Q: The target is a DUF952 domain-containing protein from Chitinophagaceae: MDSQVIYHLTTVEEWEDAQDKGSYEPPSFQREGFVHCCTQEQLESVQERHFKGQENLVKLVIDPSLLNQKLQYDRDEQLQQEFPHVYGPLNLSAVIEIVFLAPITSDKENIDNRRVD

The starting antibody Fv is: VH: EVQLVQSGAEVKKPGSSVKVSCKASGYTFTRYYISWVRQAPGQGLEWMGEINIANGKTYYAQKFQGRVTITADESTSTAYMELSSLRSEDTAVYYCARRDPHSLSVLDYWGQGTLVTVSS VL: NFMLTQPHSVSESPGKTVTISCTRSSGKIARFSVQWYQQRPGSAPTTVIYRKDRRPSGVPDRFSGSIDSSSNSASLTISGLKTEDEADYYCQSIDYSIHALVFGGGTKLTVL

The predicted pose of the binder on its target:
């Protein structure tokens, strides 16, 4: 039963670069040492806060049972929620589905440029 | 080696339906999508739709919405494309092609094609 | 919705270099992958370039792909042309807003 999938939002370019490397490391990984993920319930909020207006956005659907790195839920004190973090490069085999996401475009001047570096 | 082997050529009358098969081998069938692409005589390639084999979700080009049905049988590693209400302009070679979901849009292996002729 | 526009035909002599363009009508071509397919008469297409500039195993390095953001186009370049390169060539990308793969109209390459 696959009711416990987690998600990661990234760009087409970042995901395609991962195909060449054989694993996925978002720009923030070098500084933080983990991959930021979210649950289904957290997904819309993450997109709105960090990816508003992003046109080339994809949702990675991740099966935690296929991860080769530690999965840990860490608390975000501002949001008062626990978020799943993958402590290591994301193995591509753990990504079981990829979905293109339509941008949230209600306000283009608020495009969020969080840690895509 | 990866292979996609399609069913043989068909001759159909206008108003009928055709169902083309695409048998996959040499890879894990559920790890990939199957896309369907057609080519009318002397014309270019036209994407019709695709299916995610793992979950059965389908996507159709708007032009074919309502006339095309794409299905798969996991137990036989076979995908199907059915086109209904055939017209003479549906005369084409129909290809299946494998799409690696991780590559997002790449069709990496193609079937040999199935000629469907619609004539009255 | 966007279109990919290719020249109808191109020709060049053996040993020379040809470039086939693929121009996207709206939205930035560089944001998404671009594939190139070769199709000989009577045969299924085969992939010669994927993800803008990558070659599948077995495709000679004289085939290359590139992106030009200023013209919003992709290019397939074939150097050291051989007579077996004579074929139709299609570019392809994705329209994620409607989840559809989009092909260019195709370019007939003649090697004279």
């Amino acid at each position: 039963m696959d009711s416990q999938v987690i998600y990661h939002l990234t760009t087409v370019e970042e995901w395609e670069d991962a195909q060449d490397k054989g694993s996925y490391e978002p720009p923030s990984f070098q500084r933080e040492g983990f991959v930021h993920c979210c649950t289904q319930e957290q997904l819309e909020s993450v997109q709105e806060r960090h990816f508003k207006g992003q046109e080339n956005l994809v949702k990675l659907v991740i099966d935690p049972s296929l991860l080769n790195q530690k999965l840990q839920y860490d608390r975000d004190e501002q949001l008062q929620q626990e978020f799943p973090h993958v402590y290591g490069p994301l193995n591509l085999s753990a990504v079981i589905e990829i979905v293109f996401l339509a941008p949230i475009t209600s306000d283009k001047e608020n495009i969020d440029n969080r840690r895509v570096d | 080696e990866v292979q996609l082997v399609q069913s043989g050529a068909e001759v159909k009358k206008p108003g009928s339906s055709v169902k083309v098969s695409c048998k996959a081998s040499g890879y894990t069938f559920t790890r990939y999508y199957i896309s369907w692409v057609r080519q009318a005589p002397g014309q270019g390639l036209e994407w019709m739709g695709e299916i995610n084999i793992a979950n059965g979700k389908t996507y159709y080009a708007q032009k074919f919405q309502g006339r095309v049905t794409i299905t798969a049988d996991e137990s036989t590693s076979t995908a199907y494309m059915e086109l209904s209400s055939l017209r003479s302009e549906d005369t084409a070679v129909y290809y299946c092609a494998r799409r690696d979901p991780h590559s997002l849009s790449v069709l990496d292996y193609w079937g040999q094609g199935t000629l469907v002729t619609v004539s009255s | 919705n966007f279109m990919l526009t290719q020249p109808h035909s191109v020709s060049e002599s053996p040993g020379k270099t040809v470039t086939i363009s693929c121009t996207r009508s709206s939205g930035k071509i560089a944001r998404f992958s671009v594939q190139w397919y070769q199709q000989r008469p009577g045969s299924a297409p085969t992939t010669v370039i994927y993800r803008k500039d990558r070659r599948p195993s077995g495709v000679p390095d004289r085939f290359s792909g590139s992106i030009d953001s200023s013209s919003n186009s992709a290019s397939l370049t074939i150097s050291g042309l051989k007579t077996e390169d004579e074929a139709d060539y299609y570019c392809q990308s994705i329209d994620y807003s409607i989840h559809a793969l989009v092909f260019g109209g195709g370019t007939k390459l003649t090697v004279l």

A: All structures and binding changes here come from computed predictions, not measurements.

Q: Numbering each chain sequentially, is binding better after heavy p.Asn52Arg/p.Ser103Lys with light p.Ala30Lys/p.Phe32Leu?

A: No, it is predicted to be far worse. Originally, light Phe32 rests against target Asn56, heavy Asn52 and Ser103 graze target Glu97 and Glu16 respectively, and light Ala30 has no steady partner. The variant cannot be placed reliably, so the cause is unclear.

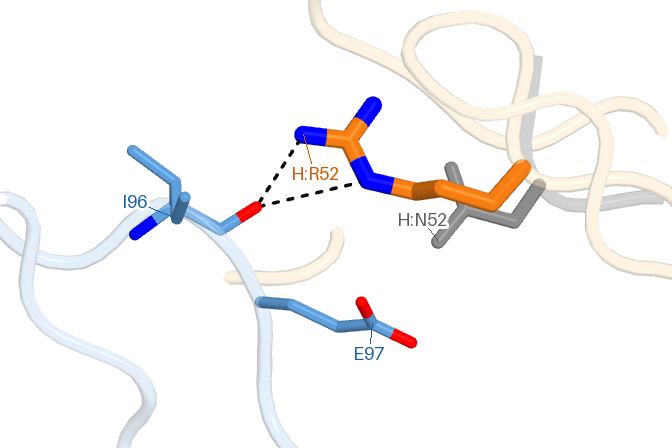
Heavy p.Asn52Arg near target Ile96 and Glu97, with the old side chain gray, the new orange and target residues blue. Throughout, dashed lines are the polar contacts of just the one model drawn; the description keeps to bonds found in a majority of the models.

Q: Is binding preserved, improved or reduced following heavy p.Leu104Trp?

A: Greatly reduced, in the prediction. This CDR-H3 leucine nestles among target Val12, Trp15, Ile98 and Phe100. Tryptophan yields no dependable pose, probably because it is too bulky for that hydrophobic patch.

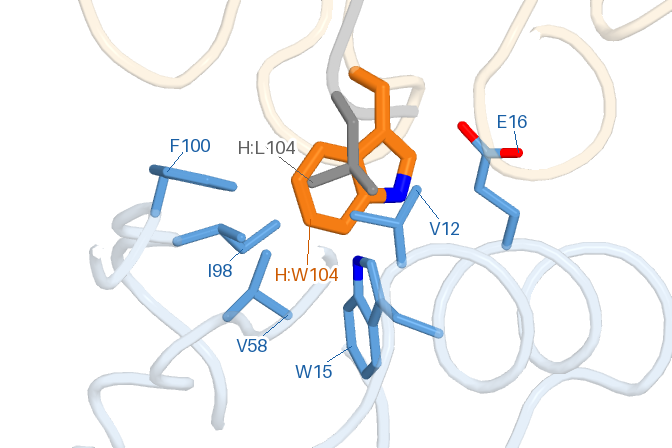
Heavy p.Leu104Trp with target Val12, Trp15, Ile98 and Phe100.

Q: Is heavy p.Pro101Arg with light p.Arg31Asp affinity-enhancing, affinity-reducing or neutral?

A: Affinity-enhancing, as modelled, so both enter the running best. Light residue 31, in CDR-L1, trades a salt bridge to target Glu55 for packing against Asn56. Heavy Arg101 brushes target Val95 and Ile96 as well as Ile98, and heavy His102 now packs against that Ile98. Neither mutation can take sole credit.

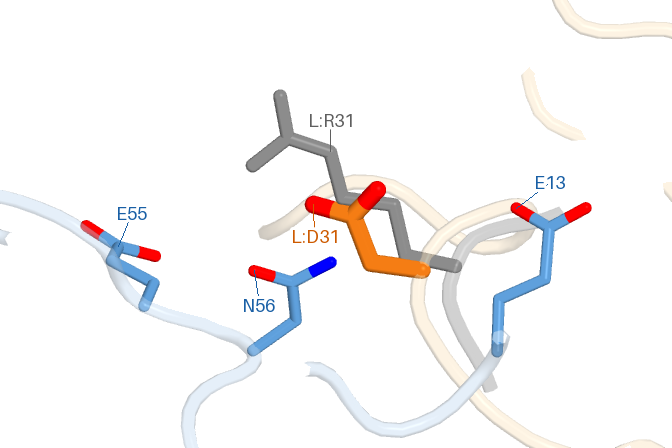
Light p.Arg31Asp with target Glu13, Glu55 and Asn56.

Q: With heavy p.Leu104Glu and light p.Asp31Gln, is binding tightened or loosened?

A: Greatly loosened, by the look of the prediction. Light Gln31 still meets target Asn56, but heavy Glu104 replaces hydrophobic packing with a negative charge near target Glu16, suggesting repulsion. Heavy His102 also loses its packing against target Trp15 and Leu92, and new hydrogen bonds elsewhere do not compensate.

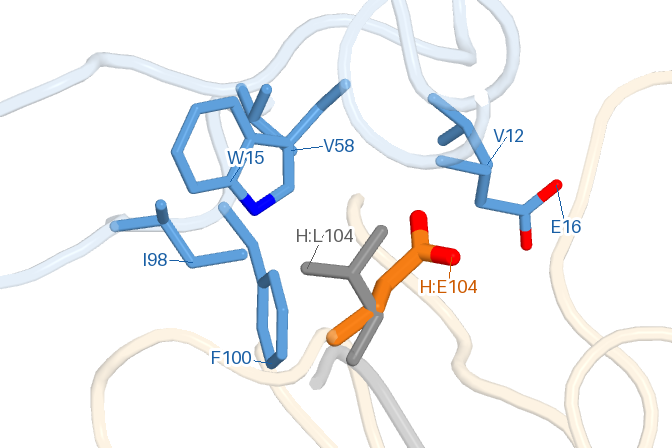
Heavy p.Leu104Glu with target Val12, Trp15 and Glu16.

Q: Does light p.Arg54Lys/p.His99Ser make binding better?

A: Not better; predicted binding is about unchanged, and the running best stays. Light Lys54 keeps arginine's salt bridge to target Asp20, so either positive side chain seems to serve. Light residue 99 goes from no steady contact to skimming target Arg115.

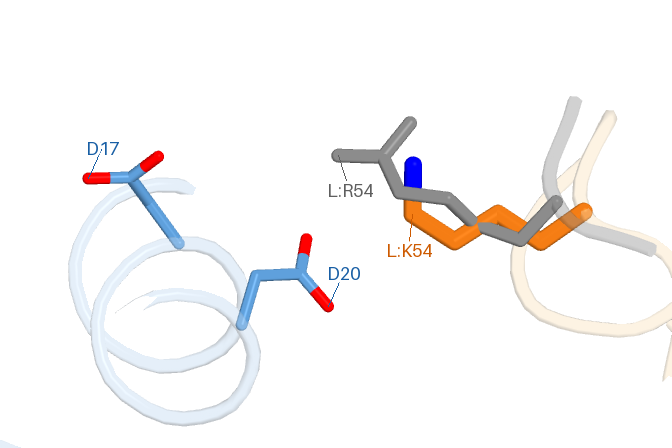
Light p.Arg54Lys with target Asp17 and Asp20.

Q: Does heavy p.Arg101Gln/p.Leu104Ile with light p.Ser33Asp/p.Arg54Leu preserve, improve or reduce binding?

A: It sharply reduces computed binding, leaving no trustworthy pose. Light Ser33 normally hydrogen-bonds to target Glu16, which aspartate might repel, and leucine cannot replace light Arg54's salt bridge to target Asp20. This step cannot separate those effects from the CDR-H3 mutations.

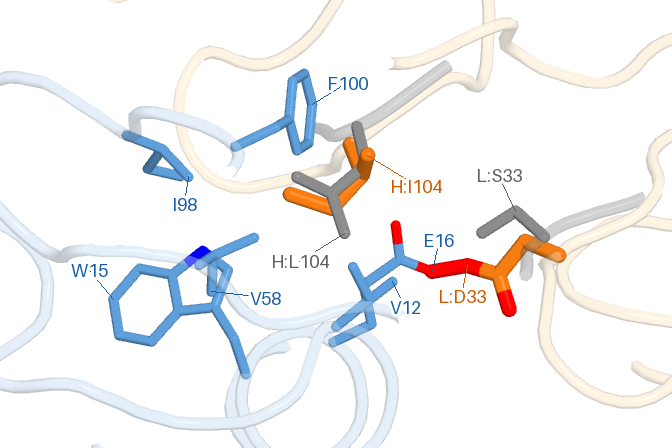
Heavy p.Leu104Ile and light p.Ser33Asp with target Val12, Trp15 and Glu16.

Q: How would you classify heavy p.Thr30Asn with light p.Pro56Ala?

A: As roughly neutral for predicted affinity, and neither is kept. These CDR-H1 and CDR-L2 positions have no stable contact with the target before or after.

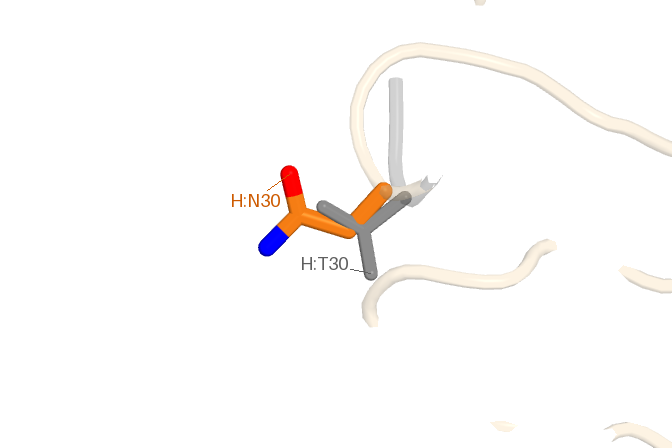
Heavy p.Thr30Asn, with no target residue close enough to draw.

Q: Does heavy p.Leu104Trp with light p.Phe32Met tighten or loosen binding?

A: It is expected to loosen it severely, and no reliable pose emerges. Methionine removes light Phe32's ring from target Val12 and Asn56, but the tryptophan, already damaging alone, may be explanation enough.

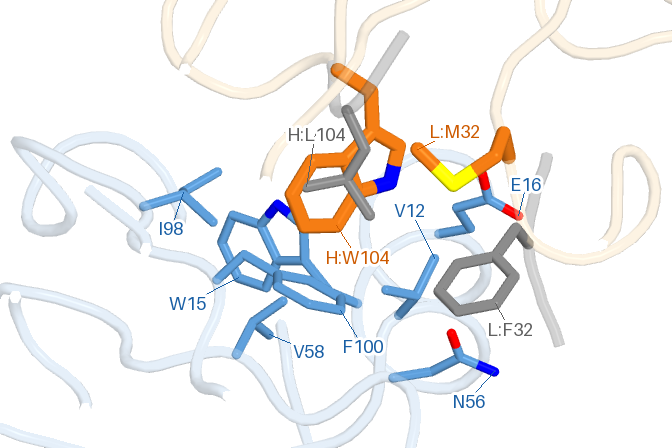
Heavy p.Leu104Trp and light p.Phe32Met with target Val12, Trp15 and Asn56.

Q: Is binding better after heavy p.Arg101Tyr, or not?

A: Not. It is modelled as worse. Tyrosine leans on target Ile96, which arginine only brushes, while heavy His102 exchanges target Ile98 for Val95 and heavy Leu104 leaves target Glu16. Closer packing at one position may unsettle the rest of CDR-H3.

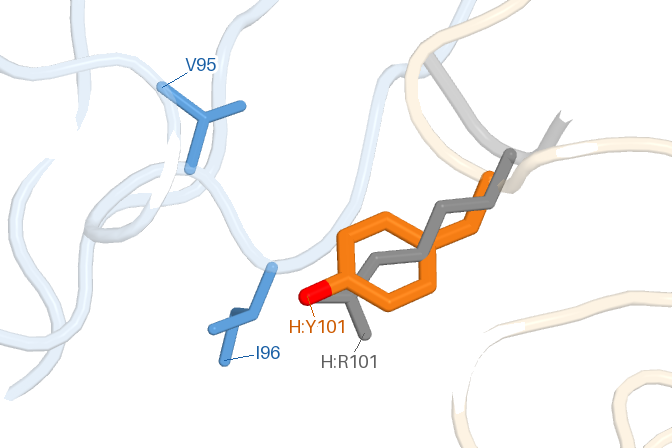
Heavy p.Arg101Tyr with target Val95 and Ile96.

Q: Following heavy p.Leu104Asp with light p.Phe32Leu/p.Arg54His/p.Tyr96Asn, is binding preserved, improved or reduced?

A: Predicted binding is heavily reduced, with no credible pose. The mutations put an acid at the hydrophobic patch, remove the arginine paired with target Asp20, and strip the rings from light Phe32 and Tyr96, the latter lying against target Glu55 and Phe100. Any could contribute.

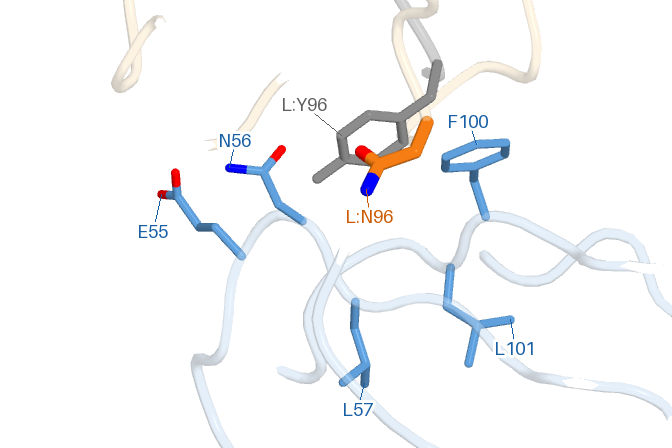
Light p.Tyr96Asn with target Glu55, Asn56 and Phe100.

Q: Is light p.Ile94Ala affinity-enhancing, affinity-reducing or neutral?

A: Strongly affinity-enhancing in the prediction, and it joins the running best. This CDR-L3 isoleucine presses on target Phe100, whereas alanine hardly reaches it. Heavy Asn55 gains a hydrogen bond to target Glu97, and light Phe32 and Tyr96 pick up target Glu55 and Val58 respectively, although CDR-H3 sheds some packing. The smaller side chain may let neighboring loops settle better.

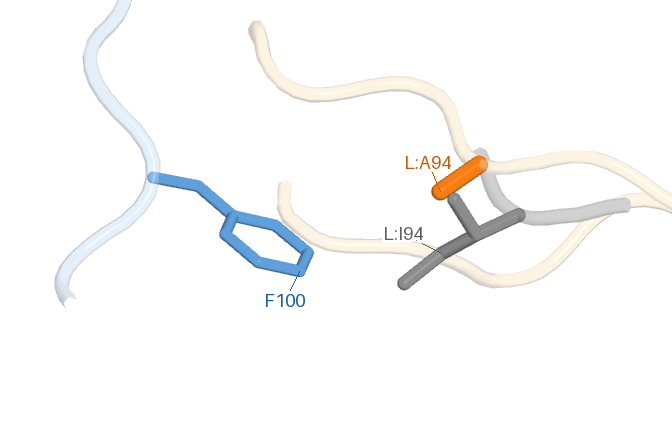
Light p.Ile94Ala with target Phe100.

Q: With heavy p.Ala54Gly/p.Asn55Tyr and light p.His99Arg/p.Ala100Gly, is binding tighter or looser?

A: Far looser, as computed. Heavy residue 55 swaps its hydrogen bond to target Glu97 for packing against Ile96 and Glu97. Light His99 now rests on target Phe100, and arginine abandons that for a salt bridge to Glu97. Neither glycine position steadily touches the target. A new salt bridge evidently guarantees little.

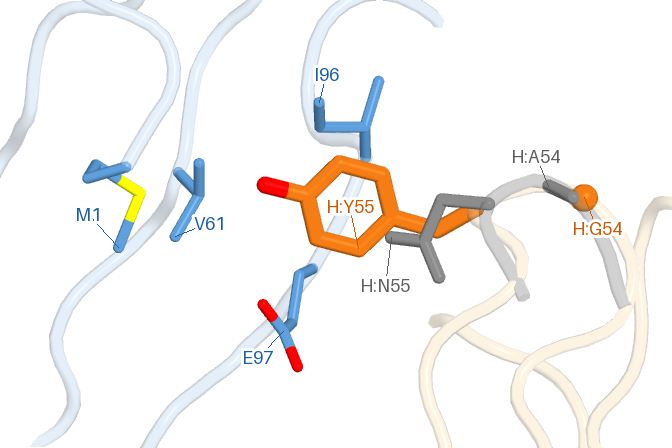
Heavy p.Ala54Gly/p.Asn55Tyr near target Ile96 and Glu97, with the old binder laid onto the new pose.

Q: Is binding better after light p.His99Arg alone?

A: No, it is predicted to be much worse. Arginine loses histidine's contact with target Phe100 and finds no steady partner. Heavy Asn55's bond to target Glu97 disappears, and light Asp31 approaches the like-charged target Glu13. This mutation could account for the previous step's loss.

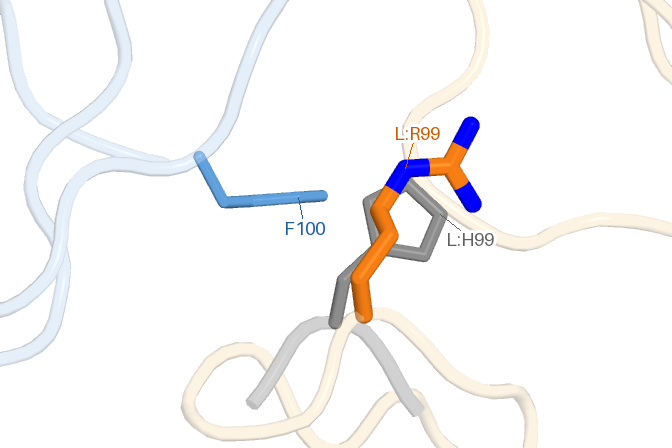
Light p.His99Arg with target Phe100.

Q: Does light p.Arg51His preserve, improve or reduce binding?

A: It reduces modelled binding. The CDR-L2 arginine forms a salt bridge with target Asp20 and a hydrogen bond to the Glu16 backbone. In a shifted pose, histidine lies against target Glu16 and Gln19 but offers Asp20 only a hydrogen bond, suggesting that the charge matters.

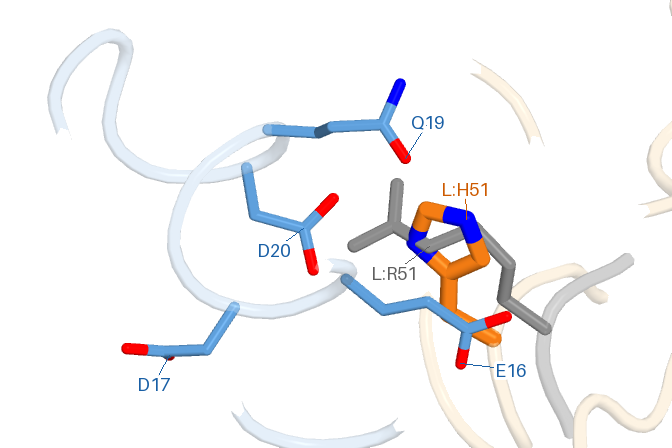
Light p.Arg51His with target Glu16, Gln19 and Asp20.

Q: How would you classify heavy p.Leu104Ile?

A: About neutral for expected affinity, so leucine stays. Isoleucine keeps target Val12 and Trp15 while exchanging Val58 and Ile98 for Glu16. The patch apparently tolerates another aliphatic side chain of the same size.

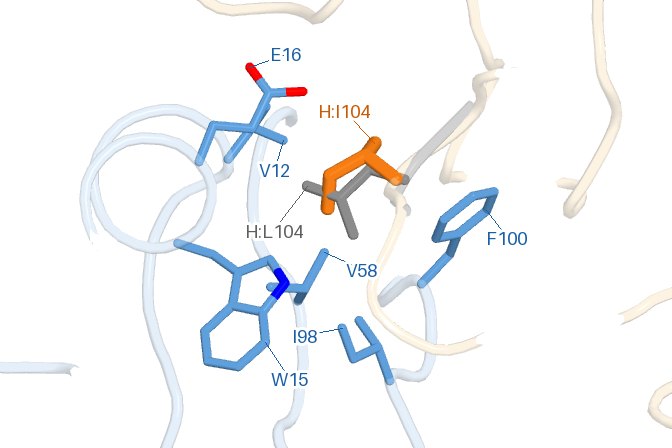
Heavy p.Leu104Ile with target Val12, Trp15, Glu16, Val58 and Ile98.

Q: Is binding tightened or loosened by heavy p.Asn52His/p.His102Ser with light p.Ser97Trp/p.His99Trp?

A: Loosened, going by the prediction, and the pose moves. Heavy His52 engages target Ile96 and Glu97, and light Trp97 covers target Ala102 and Pro103. However, light Trp99 loses target Phe100, and heavy Ser102 keeps its own backbone hydrogen bonds but lacks histidine's packing against target Trp15 and Leu92. Those losses may outweigh the gains.

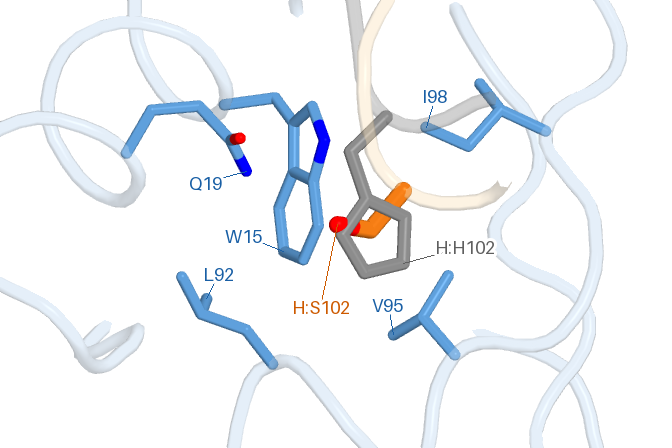
Heavy p.His102Ser with target Trp15, Gln19, Leu92 and Val95.

Q: Is binding better after heavy p.Asn52Phe with light p.Asp53Asn/p.Arg54Lys/p.Ala100Pro?

A: Better, yes, as predicted, and this becomes the running best. Heavy Phe52, in CDR-H2, lies against target Glu97, which asparagine only grazes. Light Lys54 retains the salt bridge to target Asp20, while light residues 53 and 100 still lack steady contacts. Heavy Leu104 and light Phe32 gain target Phe100, though heavy Asn55 loses its hydrogen bond. No single mutation can be credited.

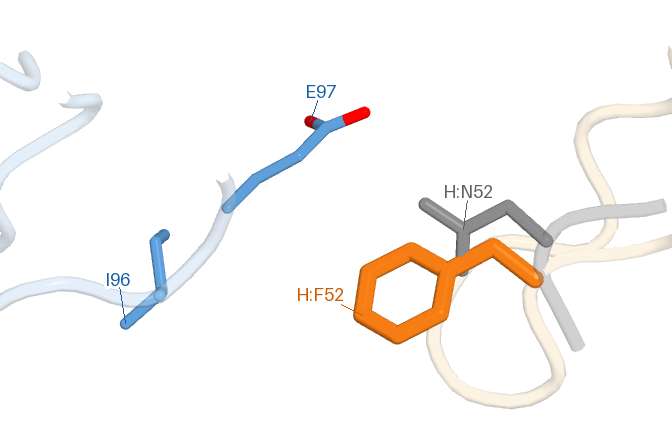
Heavy p.Asn52Phe with target Ile96 and Glu97.

Q: Which design is best overall?

A: The one carrying heavy p.Asn52Phe/p.Pro101Arg and light p.Arg31Asp/p.Asp53Asn/p.Arg54Lys/p.Ile94Ala/p.Ala100Pro, predicted to bind far better than the start through a confidently modelled interface: VH: EVQLVQSGAEVKKPGSSVKVSCKASGYTFTRYYISWVRQAPGQGLEWMGEIFIANGKTYYAQKFQGRVTITADESTSTAYMELSSLRSEDTAVYYCARRDRHSLSVLDYWGQGTLVTVSS VL: NFMLTQPHSVSESPGKTVTISCTRSSGKIADFSVQWYQQRPGSAPTTVIYRKNKRPSGVPDRFSGSIDSSSNSASLTISGLKTEDEADYYCQSADYSIHPLVFGGGTKLTVL

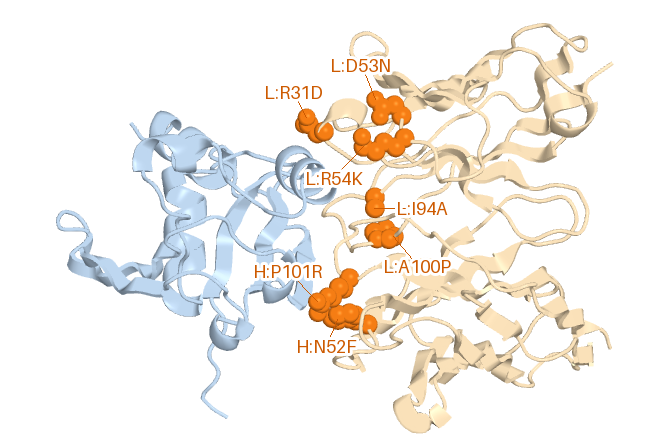
The final complex, with the target pale blue, the binder pale orange and side chains differing from the start as orange spheres.

Q: What does this target want from a binder?

A: The predictions favor leucine or isoleucine at heavy 104 for the hydrophobic patch around target Val12, with heavy His102 against target Trp15, Leu92 and Val95. At the acidic helix, they favor light Arg51 and either arginine or lysine at light 54 facing target Asp20, while light Ser33 hydrogen-bonds to target Glu16. Around target Phe100 and Glu55, they favor a small alanine at light 94, with the rings of light Phe32 and Tyr96 retained. Heavy Phe52, heavy Arg101 and light Asp31 also make contact, but each arrives with other mutations.

They disfavor tryptophan and probably acids at heavy 104, tyrosine at heavy 101, histidine at light 51 and arginine at light 99.